Designing a minibinder for a PucR helix-turn-helix domain-containing protein

A binder that covers nonpolar side chains must also accommodate the charges and backbone groups around them. That was the problem at this site on a PucR C-terminal helix-turn-helix domain-containing protein from unclassified Chloroflexota, where leucine-rich helices lay beside arginines and a loop.

Target sequence: MAIATSGLSIASDDAARPPLRLAVTDAAALGRFCARVLGPLASERHADLRRTLEEYIRSHGSQSSVSRSLYLHRNTVRQRLRRIEELTRADLDDPEQRLLLQLALLGHAELERTRRDT

Starting 94-residue binder: DDEDDEDDEDEEEYEELLERLMDLRYQYKQLELSQILNALFSNEEELSEEEWMAAAAKLKEESKQSEAYQSEEMREIEEEMEEVEEEMEELEEQ

The predicted pose of the binder on its target:
Amino acid sequence: MAIATSGLSIASDDAARPPLRLAVTDAAALGRFCARVLGPLASERHADLRRTLEEYIRSHGSQSSVSRSLYLHRNTVRQRLRRIEELTRADLDDPEQRLLLQLALLGHAELERTRRDT
Amino acid sequence: DDEDDEDDEDEEEYEELLERLMDLRYQYKQLELSQILNALFSNEEELSEEEWMAAAAKLKEESKQSEAYQSEEMREIEEEMEEVEEEMEELEEQ
């Protein structure tokens, strides 16, 4: 199955790696998806938890790597991950649920970037 | 053939290549996920959470199996990953 990716210019302008740009005209649907998947984690008050989740995913689930990267004690990382699971009702050890969280985090960040750029 | 290979520079070069490779893999993953998001929201179809999970998993599996799912930028990154991997293998053989 072919996706028409040539009409979706991911690296469109000139920076070495411009931000991802979604070619979605339905930002409302993306917003509903992100809100359903992230739940309360989408709130601005939980930006630190979202950052912790992003690093956890980037490090392939290594809590020690998250601890080093974010300069947090191991217990703090563990508590944040538990809180993330409570807020999202997701199992971070389930690859399919992690994929959904990755997608929602990416969409949420893009929606926030677009809102700031007016 | 140069002085960078004479001391422990081979270990440092290997570590730099490894970090570059990990960065390229991360960039590739971010582009792949972006294309999955675009595909999910191209038809404006309302889905339940379970339907989104199934659709996202199916799209990710299809993207692994289809080169037509790759953008030109993803192919360029993949080529660079292959070049970095070849350089790392050459250092391991020394």
């Amino acid at each position: 199955m072919a996706i028409a990716t040539s009409g979706l210019s991911i690296a469109s302008d000139d920076a070495a790696r411009p931000p991802l740009r979604l070619a979605v005209t339905d930002a409302a649907a993306l917003g509903r998806f992100c809100a359903r998947v992230l739940g309360p984690l989408a709130s601005e008050r939980h930006a630190d938890l979202r950052r912790t989740l992003e690093e956890y995913i980037r490090s392939h689930g290594s809590q020690s790597s998250v601890s080093r990267s974010l300069y947090l004690h191991r217990n703090t990382v563990r508590q944040r991950l538990r809180r993330i699971e409570e807020l999202t009702r997701a199992d971070l050890d389930d690859p399919e649920q992690r994929l959904l969280l990755q997608l929602a985090l990416l969409g949420h960040a893009e929606l926030e970037r677009t809102r700031r750029d007016t | 053939d140069d002085e960078d290979d004479e001391d422990d520079e081979d270990e440092e070069e290997y570590e730099e290549l490894l970090e570059r490779l990990m960065d390229l893999r991360y960039q590739y993953k971010q582009l792949e996920l972006s294309q999955i998001l675009n595909a999910l929201f191209s038809n404006e179809e309302e889905l339940s959470e379970e339907e989104w999970m199934a659709a996202a998993a199916k799209l990710k599996e299809e993207s692994k199996q289809s080169e037509a799912y790759q953008s030109e930028e993803m192919r360029e990154i993949e080529e660079e990953m292959e070049e970095v991997e070849e350089e790392m293998e050459e250092l391991e053989e020394q």

The binder's first helix laid Leu33, Ile36, Leu37 and Phe41 against a target surface that included Leu22, Phe33, Leu103 and Leu106. Its second helix reached target Phe33, Arg36, Glu96, Leu99 and Leu100. All structures were computed, and each mutation's effect was inferred from the modelled interface rather than measured.

1. Gln35Ser + Leu37Phe changed the binder's first helix. Gln35 had no steady target contact, whereas Leu37 nestled against target Leu22, Leu103 and Leu106. Predicted affinity fell sharply from that of the starting design, which was retained. The mutant could not be placed confidently on the target. An aromatic ring may have been too bulky among these leucines, although the two mutations were not separated.

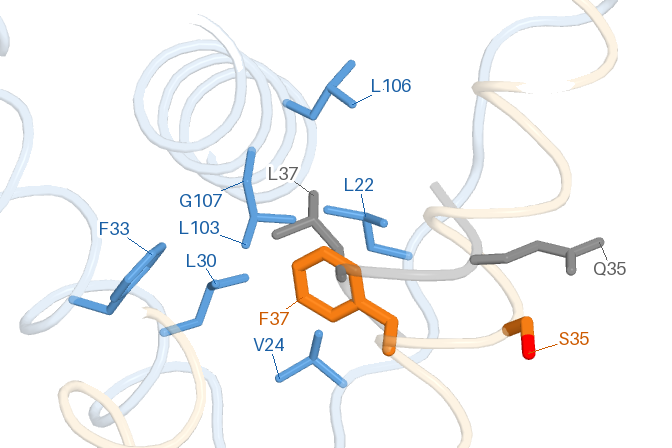
Leu37Phe + Gln35Ser near target Leu22, Leu103 and Leu106, with old side chains gray, new ones orange and target residues blue. The close-ups each come from a single predicted structure, whose polar contacts are dashed; the text counts only contacts that most of the models share.

2. Ile77Leu altered a third-helix residue that had no lasting contact with the target. The mutation was predicted to be harmless but was not kept. Leu77 also stayed off the interface, which probably explains the indifference, although binder Ser42 gained a backbone hydrogen bond to target Thr25.

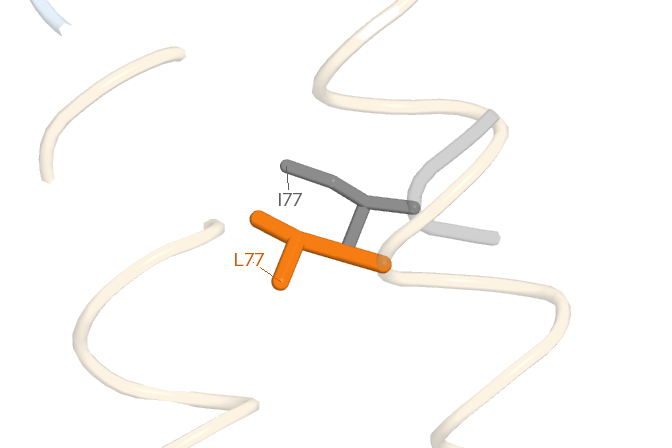
Ile77Leu, with no target residue near enough to draw.

3. Gln27His replaced a first-helix glutamine that rested against target Arg17. Predicted affinity was about the same, and the starting design remained in place. His27 only grazed Arg17. The binder shifted, its Phe41 and Ser42 making backbone hydrogen bonds to target Thr25 and its Glu49 meeting target Arg36, so gains and losses may have balanced.

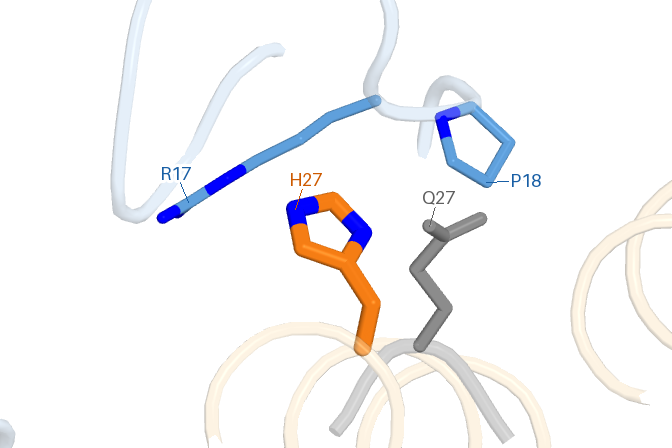
Gln27His beside target Arg17 and Pro18.

4. Lys60Asn exchanged a second-helix lysine, which lay against target Leu99, for a shorter, neutral amide. This design was predicted to bind more tightly and became the best design so far. Asn60 still touched Leu99, but the binder moved and gained hydrogen bonds from its Gln30 to target Gln102 and from its Asn38 to the backbone of target Val24. Removing a long, charged side chain beside a leucine may have let the first helix settle better.

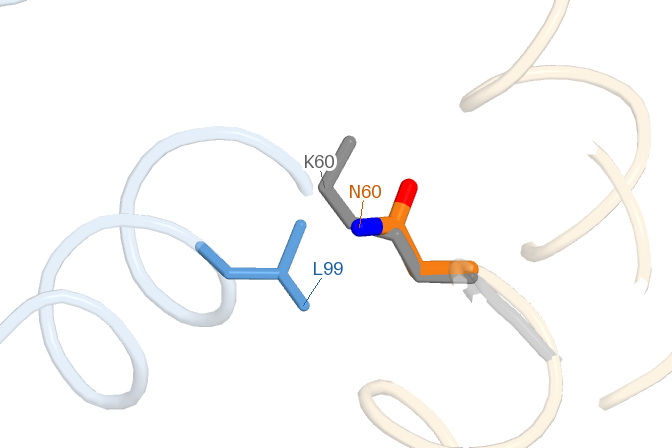
Lys60Asn beside target Leu99, with the old binder laid onto the new pose.

5. Gln30Asn + Ser34Val changed two first-helix residues that hydrogen-bonded to the target, Gln30 to Gln102 and Ser34 to the backbone of Arg21. Relative to design 4, predicted affinity held steady, and the pair was not adopted. Asn30 only brushed target Gln102 and Leu106, while Val34 leaned on target Arg21 and Leu106. Binder Asn38 lost its bond to target Val24. New nonpolar packing may have offset the missing hydrogen bonds.

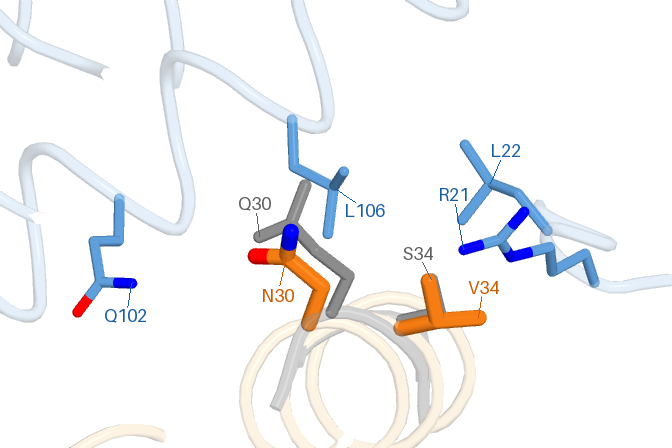
Gln30Asn + Ser34Val with target Arg21, Leu22, Gln102 and Leu106.

6. Ser42Tyr + Lys64Glu enlarged a loop serine that lightly touched target Thr25 and reversed a second-helix charge that had no steady target partner. The pair was predicted to be harmless, leaving design 4 ahead. Neither new residue engaged the target. As the binder shifted, its Asn38 lost the bond to target Val24 and its Trp52 left target Arg36, suggesting that these contacts were dispensable.

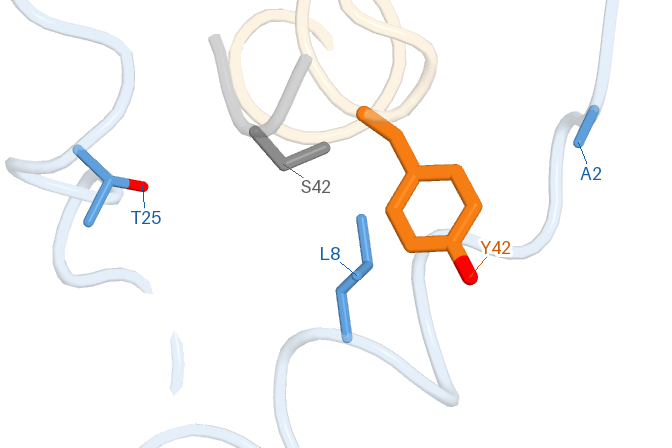
Ser42Tyr with target Ala2, Leu8 and Thr25.

7. Gln30Ile + Ser66Thr replaced the amide bonded to target Gln102, along with a loop serine outside the interface. Predicted affinity decreased greatly, and both were discarded. Ile30 turned to target Leu22 and Leu106. The displaced binder lost the Asp23 salt bridge and Tyr26 packing with target Arg58, as well as Leu33's contact with target Gln102. A branched hydrocarbon may have drawn the helix out of position, though Thr66 could have contributed.

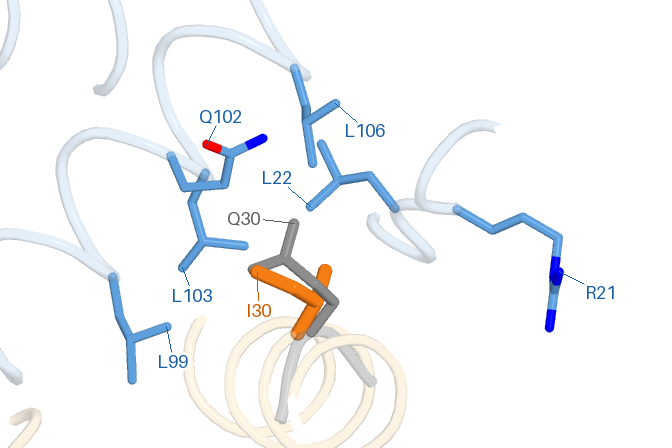
Gln30Ile among target Leu22, Gln102 and Leu106, with the old binder laid onto the new pose.

8. Leu33Gly removed a first-helix side chain that pressed against target Gln102 and Leu103. The mutation was predicted to be harmful and was dropped. Gly33 scarcely reached the target. Binder Asp23 and Gln30 lost their links to target Arg58 and Gln102, although binder Trp52 met target Arg32. Glycine probably left a cavity and made the helix more flexible.

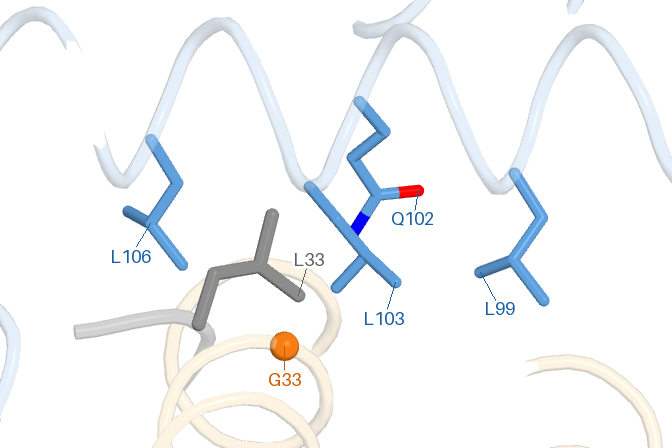
Leu33Gly facing target Leu99, Gln102, Leu103 and Leu106.

9. Arg25Glu reversed the charge of a first-helix residue with no regular target partner. Predicted affinity was essentially unchanged, so arginine stayed. Glu25 made only glancing contact with target His60, and the position was probably too peripheral for its charge to matter.

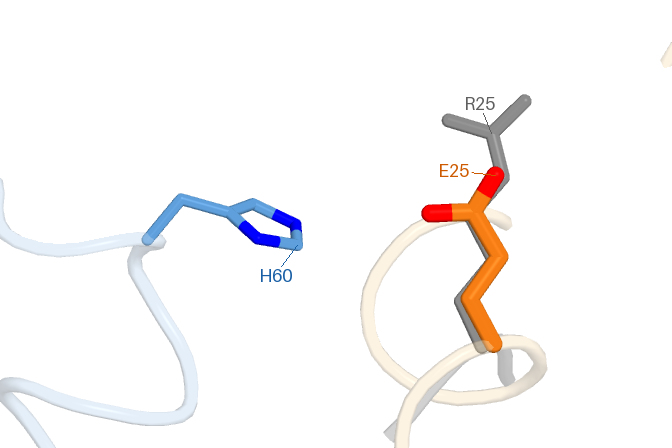
Arg25Glu near target His60.

10. Tyr26Leu + Gln65Ala replaced a first-helix ring lying against target Arg58 and a second-helix glutamine outside the interface. The design was predicted to bind more weakly and was set aside. Neither new residue held a target contact, and the shifted binder lost its links from Asp23 to target Arg58 and from Gln30 to target Gln102. Tyrosine offers arginine a broad, flat face that leucine probably could not replace, though that mutation was not tested alone.

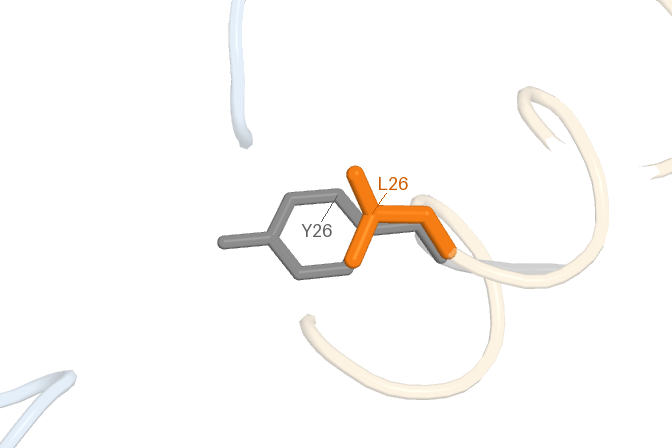
Tyr26Leu, with the old binder laid onto the new pose and no target residue close enough to show.

11. Leu33Met + Glu62Phe changed the leucine touching target Gln102 and Leu103 and a second-helix glutamate with no steady target contact. A large fall in predicted affinity ruled out the pair. No reliable binding arrangement emerged, so contacts could not explain the result. Together with design 8, it suggested a preference for leucine's shape at binder position 33, but Phe62 may also have been responsible.

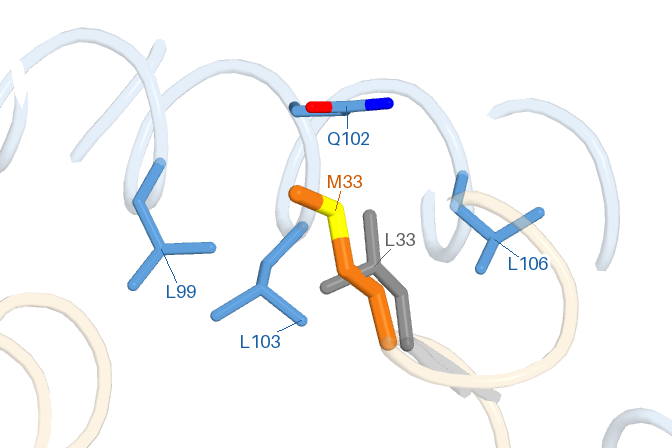
Leu33Met laid onto the earlier design's pose, beside target Leu99, Gln102, Leu103 and Leu106.

12. Ser34Val + Glu49Asn altered the serine bonded to the backbone of target Arg21 and a second-helix glutamate without a consistent partner. Together they were predicted to be harmless, and neither was carried forward. Val34 rested on target Leu22 and Asn49 on target Arg36. As in design 5, binder position 34 seemed able to trade a hydrogen bond for nonpolar contact.

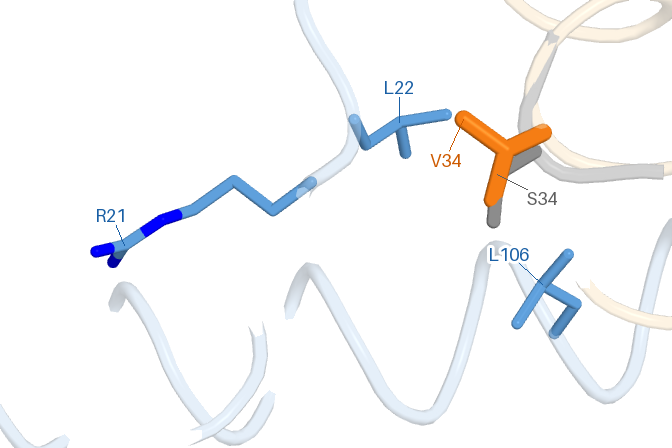
Ser34Val with target Arg21, Leu22 and Leu106.

13. Asn38Leu + Ser66Leu replaced a first-helix amide bonded to the backbone of target Ala23 and Val24, together with the noncontacting loop serine. This design was predicted to bind far more weakly and was rejected. Its position on the target was uncertain. Leucine's side chain cannot hydrogen-bond and may have left the target's backbone without a partner, although Leu66 could share the blame.

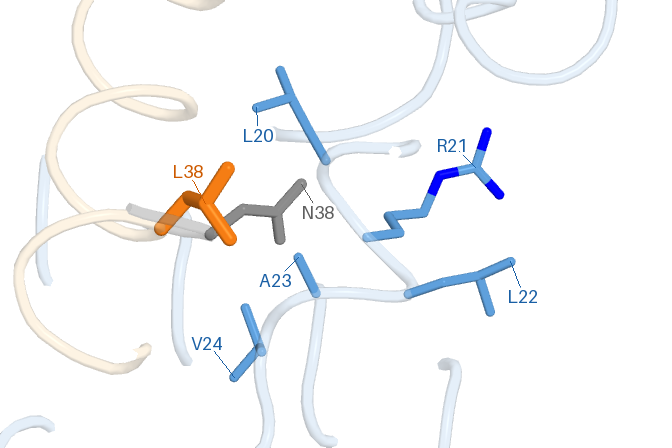
Asn38Leu alongside target residues Leu20 through Val24.

14. Trp52Ala + Glu92Ala trimmed a second-helix tryptophan lying on target Phe33 and Arg36 and a third-helix glutamate off the interface. Predicted affinity hardly moved, and design 4 remained the best design so far. The binder shifted, with Ala52 still touching target Phe33 and Ala92 making no steady contact. The large indole ring apparently gave little net benefit.

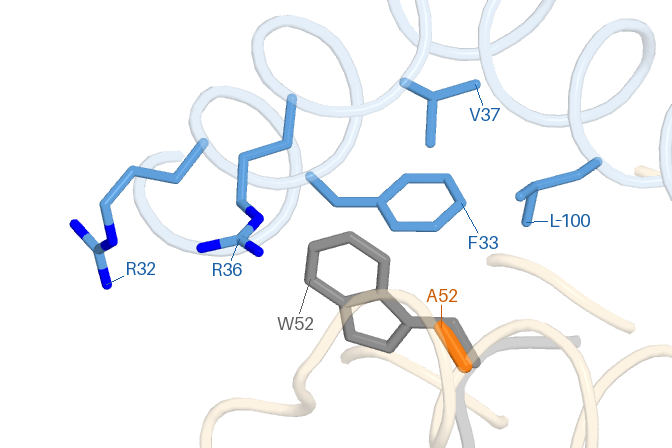
Trp52Ala near target Arg32, Phe33 and Arg36.

15. Leu59Ile + Ser66Leu changed a second-helix residue and the loop serine, neither in steady contact with the target. The pair was predicted to be harmful and was not kept. Both positions stayed off the interface, yet the binder moved. Its Met53 and Ala57 met target Gln97 and Glu96, while its Gln30 lost the bond to target Gln102. An indirect effect on the binder's shape was plausible.

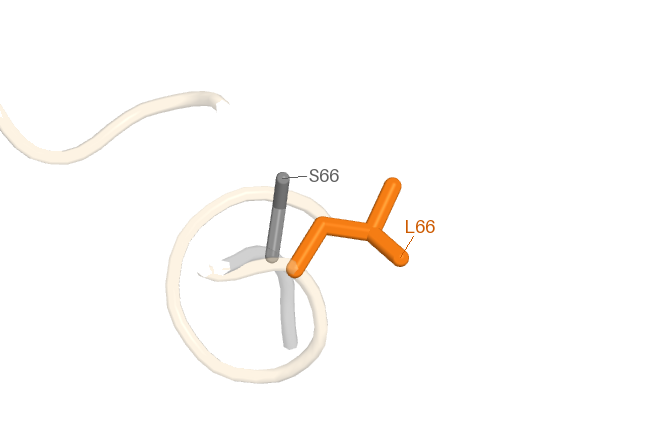
Ser66Leu, with the old binder laid onto the new pose and no target residue within drawing range.

16. Trp52Ala + Met53Ile changed neighbours in the second helix. Trp52 touched target Phe33 and Arg36, and Met53 touched target Glu96 and Leu100. Predicted affinity rose, and both mutations joined Asn60 in the best design so far. Ala52 kept target Phe33 and Ile53 kept target Leu100. The repositioned binder brought its Met22 against target Ser59, while its Phe41 lost a backbone bond to target Thr25. Because Ala52 had brought no gain in design 14, isoleucine was the likelier contributor, perhaps fitting more compactly once the neighbouring ring was gone.

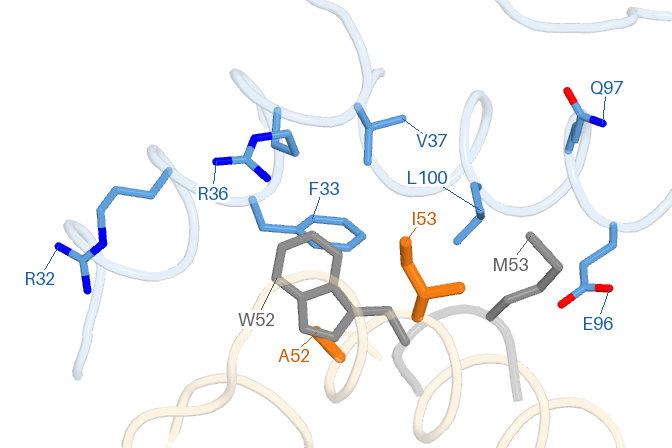
Trp52Ala + Met53Ile with target Phe33, Arg36, Glu96 and Leu100.

17. Gln30Asn + Ala57Leu shortened the amide bonded to target Gln102 and enlarged a second-helix alanine that just reached target Leu99. Predicted affinity increased over design 16, and both were kept. Asn30 preserved the hydrogen bond, and Leu57 lay against target Glu96 and Leu100. As the binder shifted, its Ile53 reached target Phe33 and its Glu49 exchanged a salt bridge with target Arg36 for one with Arg32. Leucine may have filled space that alanine left open, but neither mutation was tested alone.

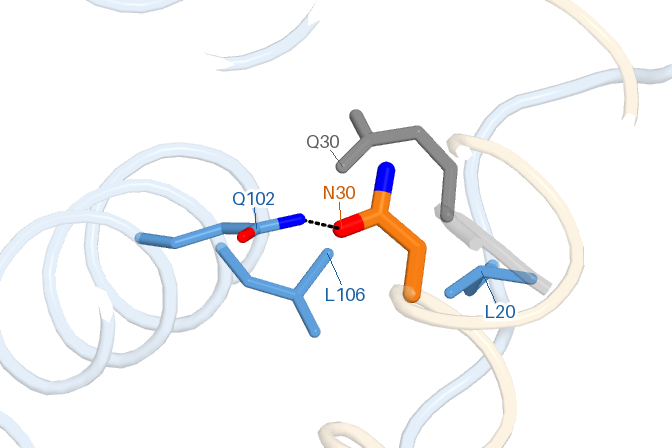
Gln30Asn with target Leu20, Gln102 and Leu106.

Design 17 was the best overall and was predicted to bind far more tightly than the start, with a confidently modelled interface. It carried Gln30Asn + Trp52Ala + Met53Ile + Ala57Leu + Lys60Asn.

Final sequence: DDEDDEDDEDEEEYEELLERLMDLRYQYKNLELSQILNALFSNEEELSEEEAIAAALKLNEESKQSEAYQSEEMREIEEEMEEVEEEMEELEEQ

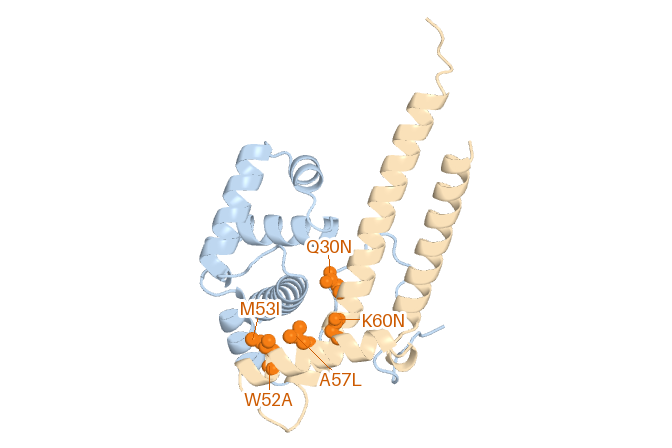
The whole final complex, with the target pale blue, the binder pale orange and side chains that differ from the start as orange spheres.

The predictions favored a nonpolar face on the binder's first helix. Leu33, Ile36 and Leu37 gathered around target Leu103, while binder Phe41 covered target Val24, Ala29, Leu30 and Phe33. Beside this face, the favored binder residues were amides, Gln or Asn at 30 for target Gln102 and Asn38 for the backbone of target Ala23. At the edges, binder Tyr26, Glu19 and Asp23 met target Arg58, and binder Glu46 and Glu49 paired with target Arg32. Support for Ile36, Phe41 and these acidic residues came only from modelled contacts.

On the second helix, the predictions favored Ile53 and Leu57 against target Leu100 and a short, neutral Asn60 beside target Leu99, with alanine sufficient at binder position 52. They argued against glycine at 33 and, less certainly because the mutations were paired, against methionine at 33, phenylalanine at 37, leucine at 26 and nonpolar replacements at 30 or 38. Every design that altered binder Ser66 also lost predicted affinity, so the predictions favored leaving that loop residue alone, even though it made no steady contact with the target.